User: What is the target, and where does the binder sit on it?

Model: The target is a DUF3168 domain-containing protein. The site combines a largely hydrophobic patch on its strands, a neighbouring helix rich in basic residues and an acidic loop. All structures and changes in binding discussed here come from computation, not experiment.

User: The binder is a 94-residue minibinder, and these are the starting sequences.

Target: MDVIGLAAEALKPISDEGTIVQQGWYDESLKRLHVTLWKLRDTEDAHSDDECEIEAASIQVNIWSRSDQQTLVKRIKRLMKKNGFLFQEGNDQTETDTGIFINAMRFLILKEAEETEE

Binder: NEEEEEEELEKEVEKTSPKEIRLKLVALRVILKEFFEDEKEMEKFYNSLKKAVKKSKRVRILLFLALKRYREDDDDNKEFLKALKKLQKEVKKQ

In silico complex, binder last:
């Protein structure tokens, strides 16, 4: 499962409007609001039972800007949820030394463990 | 209208494999963590839901409805919470 690709596709409406959405982490060179997509380590099992294993892939979506971007946060949540992602948690921070505001969001997407084919 | 929507969901439920229904159950469990403060209460409901899904097509339909409302999301999750309450009541009947 290409979690970064799925997330980028889910967020295509905001990138089509000119918001920078890219894989990675904070990009100091941009000097403007941008959104990053960062794949977290796959968990083998979000919750399993003896009939079927379910794998989960996690992604962190961060808004890097100068201020709290709650309108964009709500929009990202809506787009991600519409496209099959499950919201896990949010964390908003300001780095006092740099003045950078971070709206961090973590999402999960589920799939059945690969039991098919080899 | 909600009655037409539930009829469409019934058709979807009838086409959905037990494995896919289990995936939807796990998805709801993940979602519920945001809305329950007491993890033990959440797990108690989830265990009841797992049993009820096997017994009742109505419960399966309401599970699908709750997940649909979650994906259609509004700012305050009002529609999801209404669907969740309806699911909880039906599970309690089982």
């Amino acid at each position: 499962m290409d979690v970064i690709g799925l997330a980028a596709e889910a967020l295509k409406p905001i990138s089509d409007e000119g918001t920078i959405v890219q894989q990675g982490w904070y990009d100091e060179s941009l000097k403007r609001l941008h959104v990053t997509l960062w794949k977290l380590r796959d968990t083998e099992d979000a919750h399993s039972d003896d009939e079927c294993e379910i794998e989960a892939a996690s992604i962190q979506v961060n808004i890097w800007s100068r201020s709290d971007q709650q309108t964009l946060v709500k929009r990202i949540k809506r787009l991600m949820k519409k496209n099959g992602f499950l919201f896990q948690e949010g964390n908003d921070q300001t780095e006092t030394d740099t003045g950078i505001f971070i709206n961090a969001m973590r999402f999960l997407i589920l799939k059945e463990a690969e039991e098919t084919e080899e | 209208n909600e009655e037409e929507e539930e009829e469409e969901l019934e058709k979807e439920v009838e086409k959905t494999s037990p494995k896919e229904i289990r995936l939807k159950l796990v998805a709801l469990r993940v979602i519920l963590k945001e809305f329950f403060e007491d993890e033990k209460e959440m797990e108690k409901f989830y265990n009841s839901l797992k049993k009820a899904v096997k017994k009742s097509k109505r419960v399966r339909i309401l599970l699908f409805l709750a997940l649909k409302r979650y994906r259609e999301d509004d700012d305050d999750n009002k529609e999801f919470l209404k669907a969740l309450k309806k699911l909880q009541k039906e599970v309690k009947k089982q």

Each round mutates the baseline, the best binder so far. What does V26A do in round 1?

Model: Predicted binding is unchanged, so the baseline stays. In the binder's second helix, V26 rests against target I54 and L110, which the shorter alanine only grazes. This design appears to tolerate the looser fit.

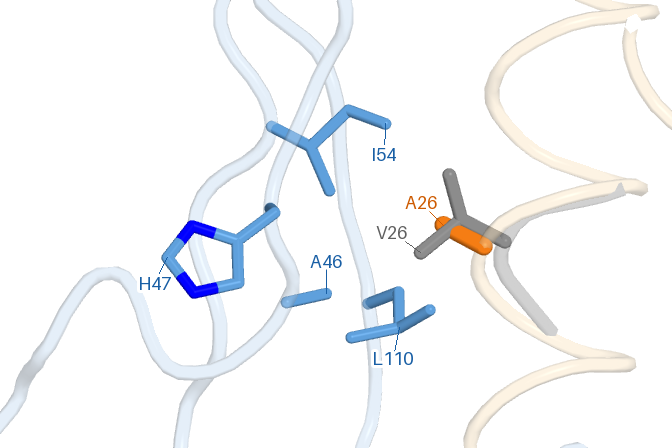
V26A beside target I54 and L110, with the old side chain gray, the new one orange and target residues blue. These views use one predicted model apiece and draw its polar contacts as dashes; the text goes by what most predictions agree on, which may be fewer bonds.

User: Round 2 tries R22A, in the same helix.

Model: Predicted affinity holds about level, and the mutation is not kept. R22 forms a salt bridge with target E51, while alanine lies against target D49 instead. The bridge seems to add little, as is common for charge pairs exposed to water.

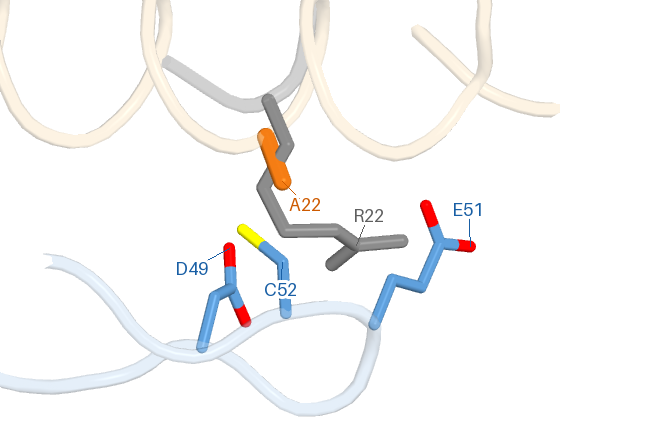
R22A with target D49, E51 and C52.

User: What about A27K, V30F and L32M together in round 3?

Model: Predicted binding is improved, and all three enter the baseline. K27 leans on target L86, which alanine only brushed. F30 keeps valine's contact with target L108 and trades L86 for A46 and L110. Residue 32 stays off the interface. The larger side chains may cover the hydrophobic patch better, but no single mutation can be credited.

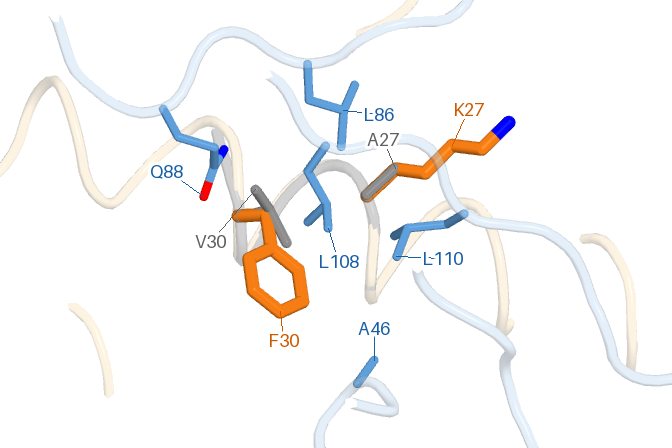
V30F and A27K with target A46, L86, L108 and L110.

User: Round 4 is I31K.

Model: Predicted affinity falls sharply, so I31 stays. Isoleucine sits against target L86, whereas lysine finds no lasting partner. Binder E34 and N77 also lose target F87 and K81, respectively, though the backbone of binder Y70 gains a hydrogen bond to K81. A charged group probably suits this greasy spot poorly.

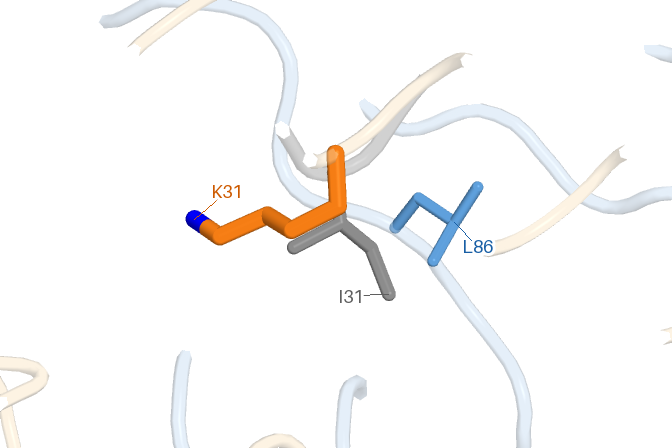
I31K next to target L86.

User: And Y70L, in the fourth helix, for round 5?

Model: It is predicted to impair binding severely and is discarded. Y70 lies against target K81 and L86 and hydrogen-bonds to the backbone of F87. Leucine has neither the ring nor the hydroxyl, and the variant cannot be placed reliably on the target.

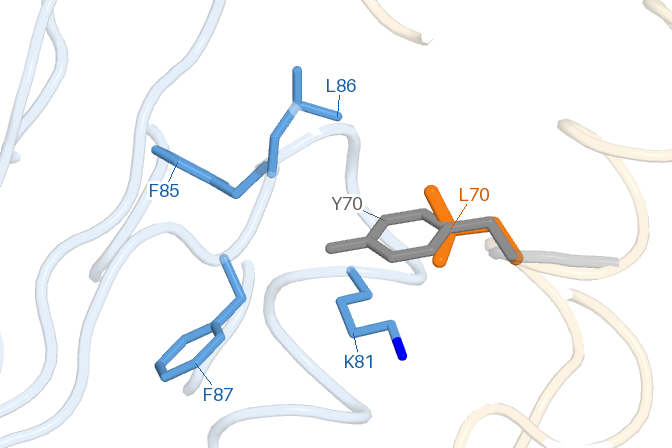
Y70L laid onto the earlier design's pose, with target K81, L86 and F87.

User: Round 6 applies V26A to the current baseline.

Model: This time predicted binding is greatly reduced, and valine stays. Both side chains touch target I54, so the local contact does not explain it. Elsewhere, binder F30, E34 and Y70 lose target A46, F87 and L86, respectively, while K27 reaches target L110 and Y70's backbone bonds to K81. With the round 3 mutations present, a smaller residue may let the binder shift.

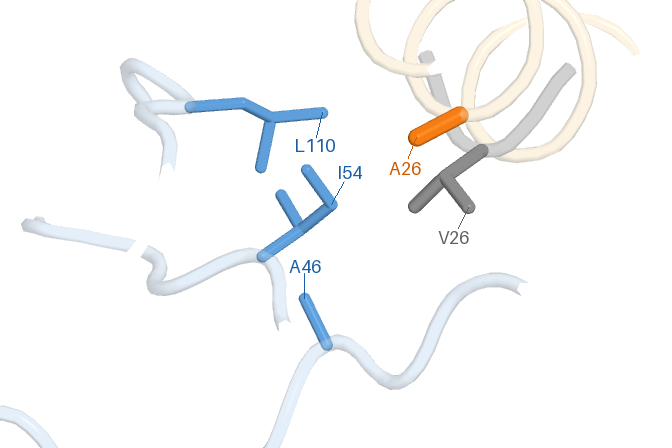
V26A with target A46, I54 and L110.

User: How does V26G fare in round 7?

Model: Predicted affinity drops steeply, leaving the baseline as it is. No dependable binding arrangement emerges. Glycine removes the side chain that meets target I54 and also tends to destabilize helices, and either could contribute.

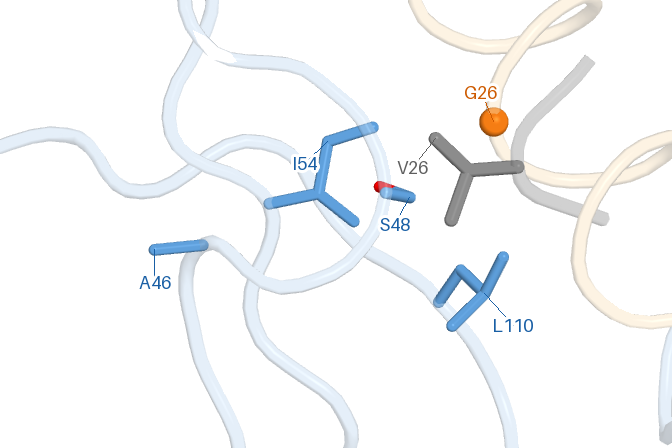
V26G with target I54 and L110.

User: Round 8 tries Y70A.

Model: Predicted binding is reduced by a wide margin, so Y70 remains. The variant's position on the target is uncertain. Like leucine, alanine cannot offer both a broad surface to target K81 and L86 and a side-chain hydrogen bond to F87, though which matters more is unresolved.

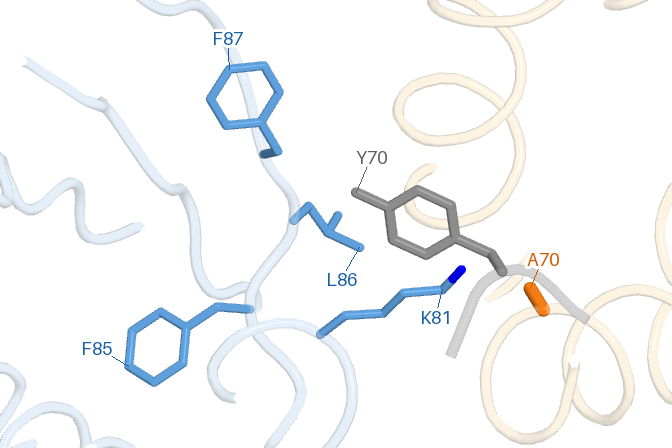
Y70A with target K81, L86 and F87.

User: Round 9 combines K33L, E34W and D74Y.

Model: The set is predicted to impair binding badly and is dropped. In the baseline, K33 has no regular partner, E34 touches target F87, and D74, in a loop, forms a salt bridge with target R78. The variant has no trustworthy placement. A bulky tryptophan or the missing charge pair could be responsible, but their effects cannot be separated.

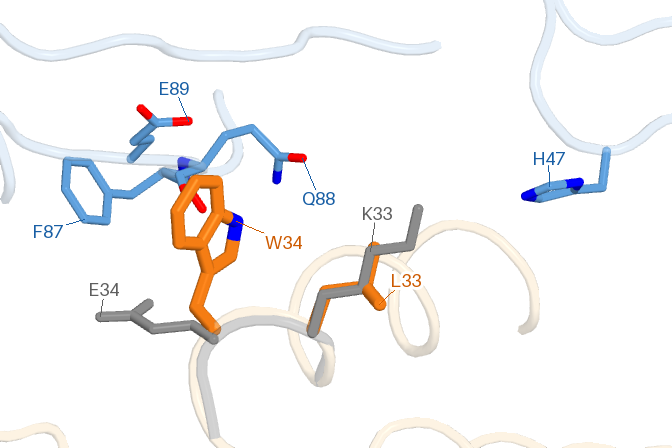
E34W and K33L laid onto the earlier design's pose, with target H47, F87, Q88 and E89.

User: What happens with R22Q, R29N and Y70L in round 10?

Model: There is a large fall in predicted affinity, and none is kept. In this baseline R22 pairs with target D50 and R29 skims target H47, but the variant cannot be positioned with confidence. Y70L alone has a similar effect, so the result says little about the arginines.

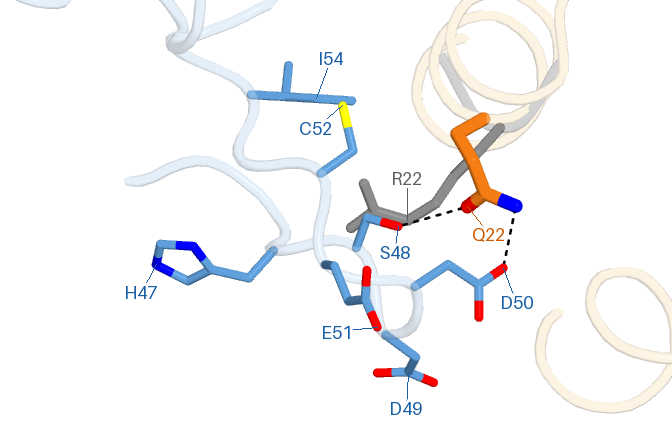
R22Q with target D49, D50 and E51.

User: Round 11 is E34N on its own.

Model: Predicted affinity rises, and N34 joins the baseline. Glutamate simply rests against target F87, whereas asparagine hydrogen-bonds to the backbone of F87 and Q88. Its short, neutral amide can both donate and accept hydrogen bonds, which probably suits the exposed edge of a strand.

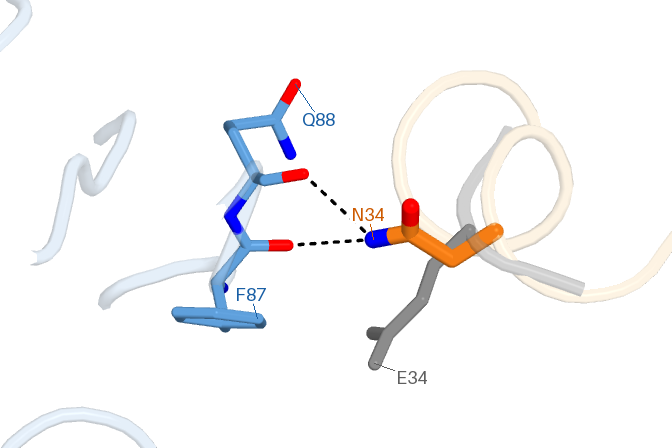
E34N with target F87 and Q88.

User: With N34 in place, what does V26A do in round 12?

Model: Predicted binding is reduced, and valine is retained. Its contacts with target I54 and L110 become faint, binder R22 leaves target E51, and the backbone of binder E20 loses a hydrogen bond to target E112. The cost of alanine seems to depend on the surrounding design, ranging from negligible to large.

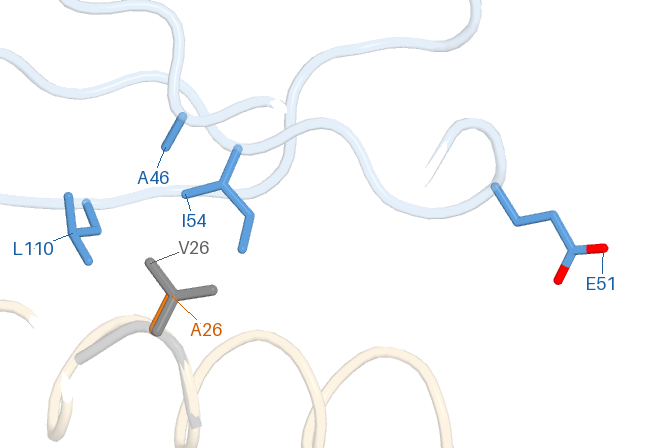
V26A with target E51, I54 and L110.

User: Round 13 tries K27Y.

Model: Predicted affinity falls a long way, so lysine stays. Tyrosine keeps the contact with target L86, adds L110 and hydrogen-bonds to the backbone of G84 and L110. The backbones of binder Y70 and D73 also bond to target K81. However, N34 loses its bonds to target F87 and Q88, and R22 loses E51. The ring may make its own contacts by pulling the helix out of position.

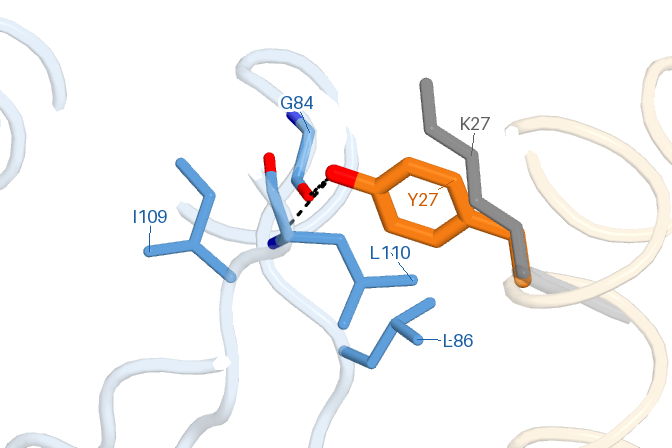
K27Y with target G84, L86 and L110.

User: And N77D, in a binder loop, for round 14?

Model: It is predicted to improve binding and is carried forward. The hydrogen bond to target K81 becomes a salt bridge. Aspartate adds a complementary charge with almost no change in shape, which apparently outweighs losing binder R22's contact with target E51 and binder D75's bridge to target R78.

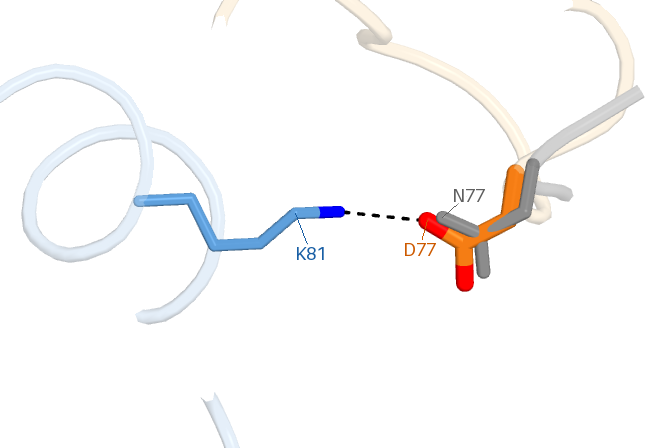
N77D with target K81.

User: Round 15 puts E39F in the third helix.

Model: Predicted binding is essentially unchanged, and the baseline stands. Neither side chain makes lasting contact with the target, so the added hydrophobic surface presumably has nothing to bind.

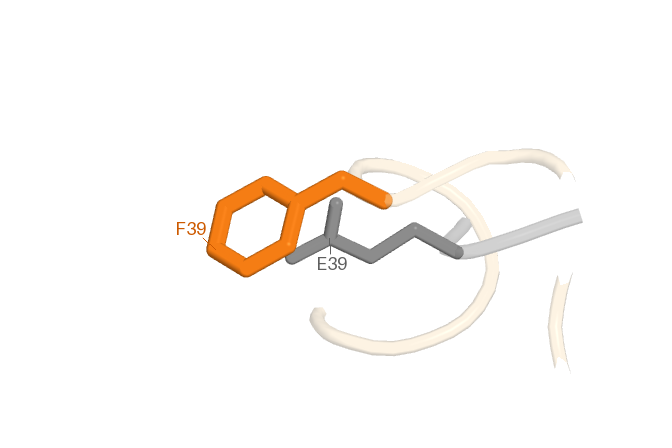
E39F, with no target residue close enough to draw.

User: What about V53A, in that same helix, for round 16?

Model: It makes no appreciable difference to predicted affinity and is not adopted. Valine and alanine both sit away from the interface. Binder K27 picks up a contact with target L110, without evident benefit.

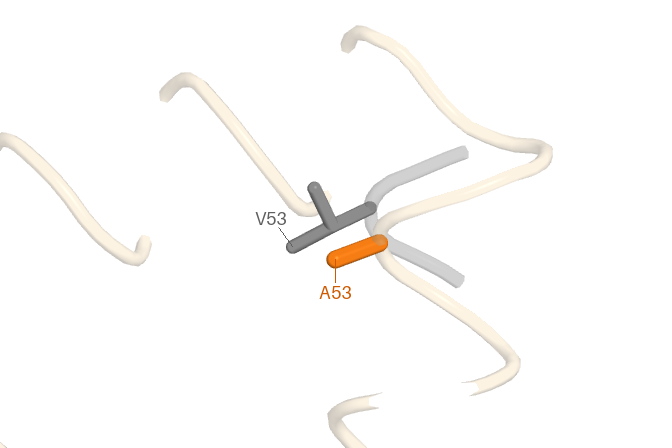
V53A, with no target residue near enough to show.

User: Round 17 is R22H.

Model: Predicted binding stays much the same, so R22 remains. Here arginine only brushes target C52 and E53, and histidine settles against D49. Together with R22A, this suggests that position 22 has no essential partner in the acidic loop.

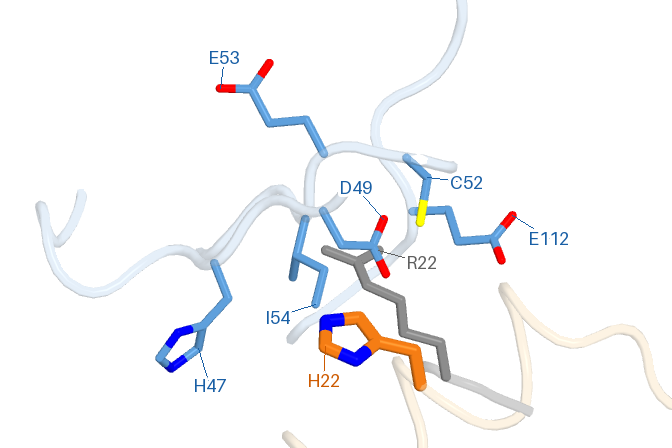
R22H with target D49, C52 and E53.

User: How does R71D, in the fourth helix, do in round 18?

Model: Predicted affinity falls heavily, and it is rejected. Arginine lightly touches target K81 and K82, and aspartate just grazes K81. The backbones of binder Y70 and D73 gain bonds to K81, but D77 loses its salt bridge, and Y70 loses both target L86 and its bond to F87. Although an acid looks attractive near lysines, this one may rearrange the contacts around K81.

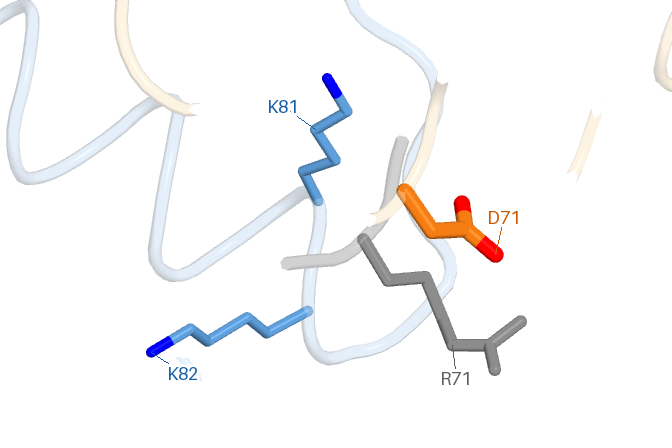
R71D with target K81 and K82.

User: Round 19 combines V26P, K27M and D74N.

Model: Predicted binding is strongly reduced, and none is kept. P26 retains target I54 but loses L110, M27 still meets target L86, and N74 gives up the salt bridge with target R78. Binder F30 moves from target L110 to L86, and N34 loses its bond to Q88. Proline may distort the helix and the lost charge may matter, but neither is tested alone.

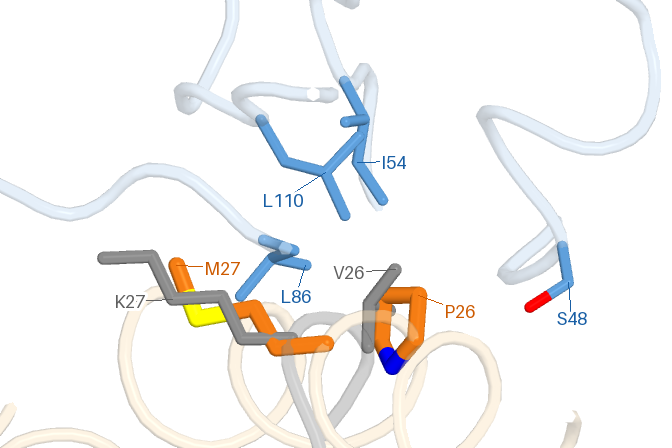
V26P and K27M with target I54, L86 and L110.

User: Which design is best overall, and what does this target want from a binder?

Model: The best is the baseline from round 14, carrying A27K, V30F, L32M, E34N and N77D. Its predicted affinity is far above that of the start, and its interface is modelled with confidence.

Final binder: NEEEEEEELEKEVEKTSPKEIRLKLVKLRFIMKNFFEDEKEMEKFYNSLKKAVKKSKRVRILLFLALKRYREDDDDDKEFLKALKKLQKEVKKQ

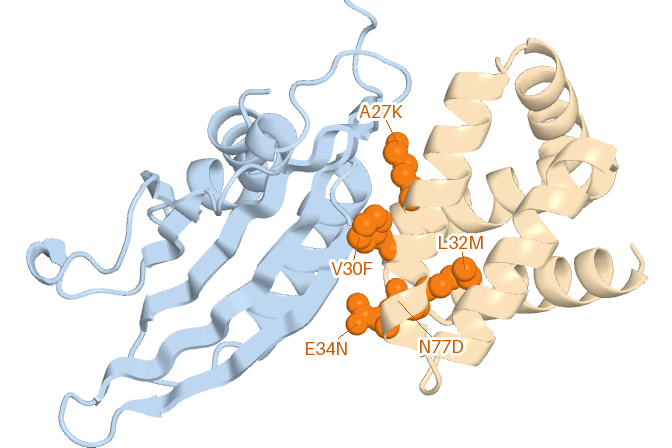
The final complex, with the target pale blue, the binder pale orange and side chains that differ from the start as orange spheres.

The predictions favor a hydrophobic face on the binder's second helix, with L23, V26, F30 and I31 covering target I54, L86, L108 and L110, and K27 lying against L86. At the strand edge they favor side chains that hydrogen-bond to the target's backbone: a small amide at 34 for F87 and Q88, and tyrosine at 70, which bonds to F87 while covering K81 and L86. In the binder's loop, aspartates at 74 and 77 complement target R78 and K81, with the clearer evidence for 77.

Positions 22, 39 and 53 appear tolerant of the substitutions tried singly. The predictions argue against shrinking V26 in the improved designs, replacing Y70 with leucine or alanine, or placing lysine at 31, tyrosine at 27 or aspartate at 71. They favor new contacts that leave the hydrogen bonds to the target's strand intact.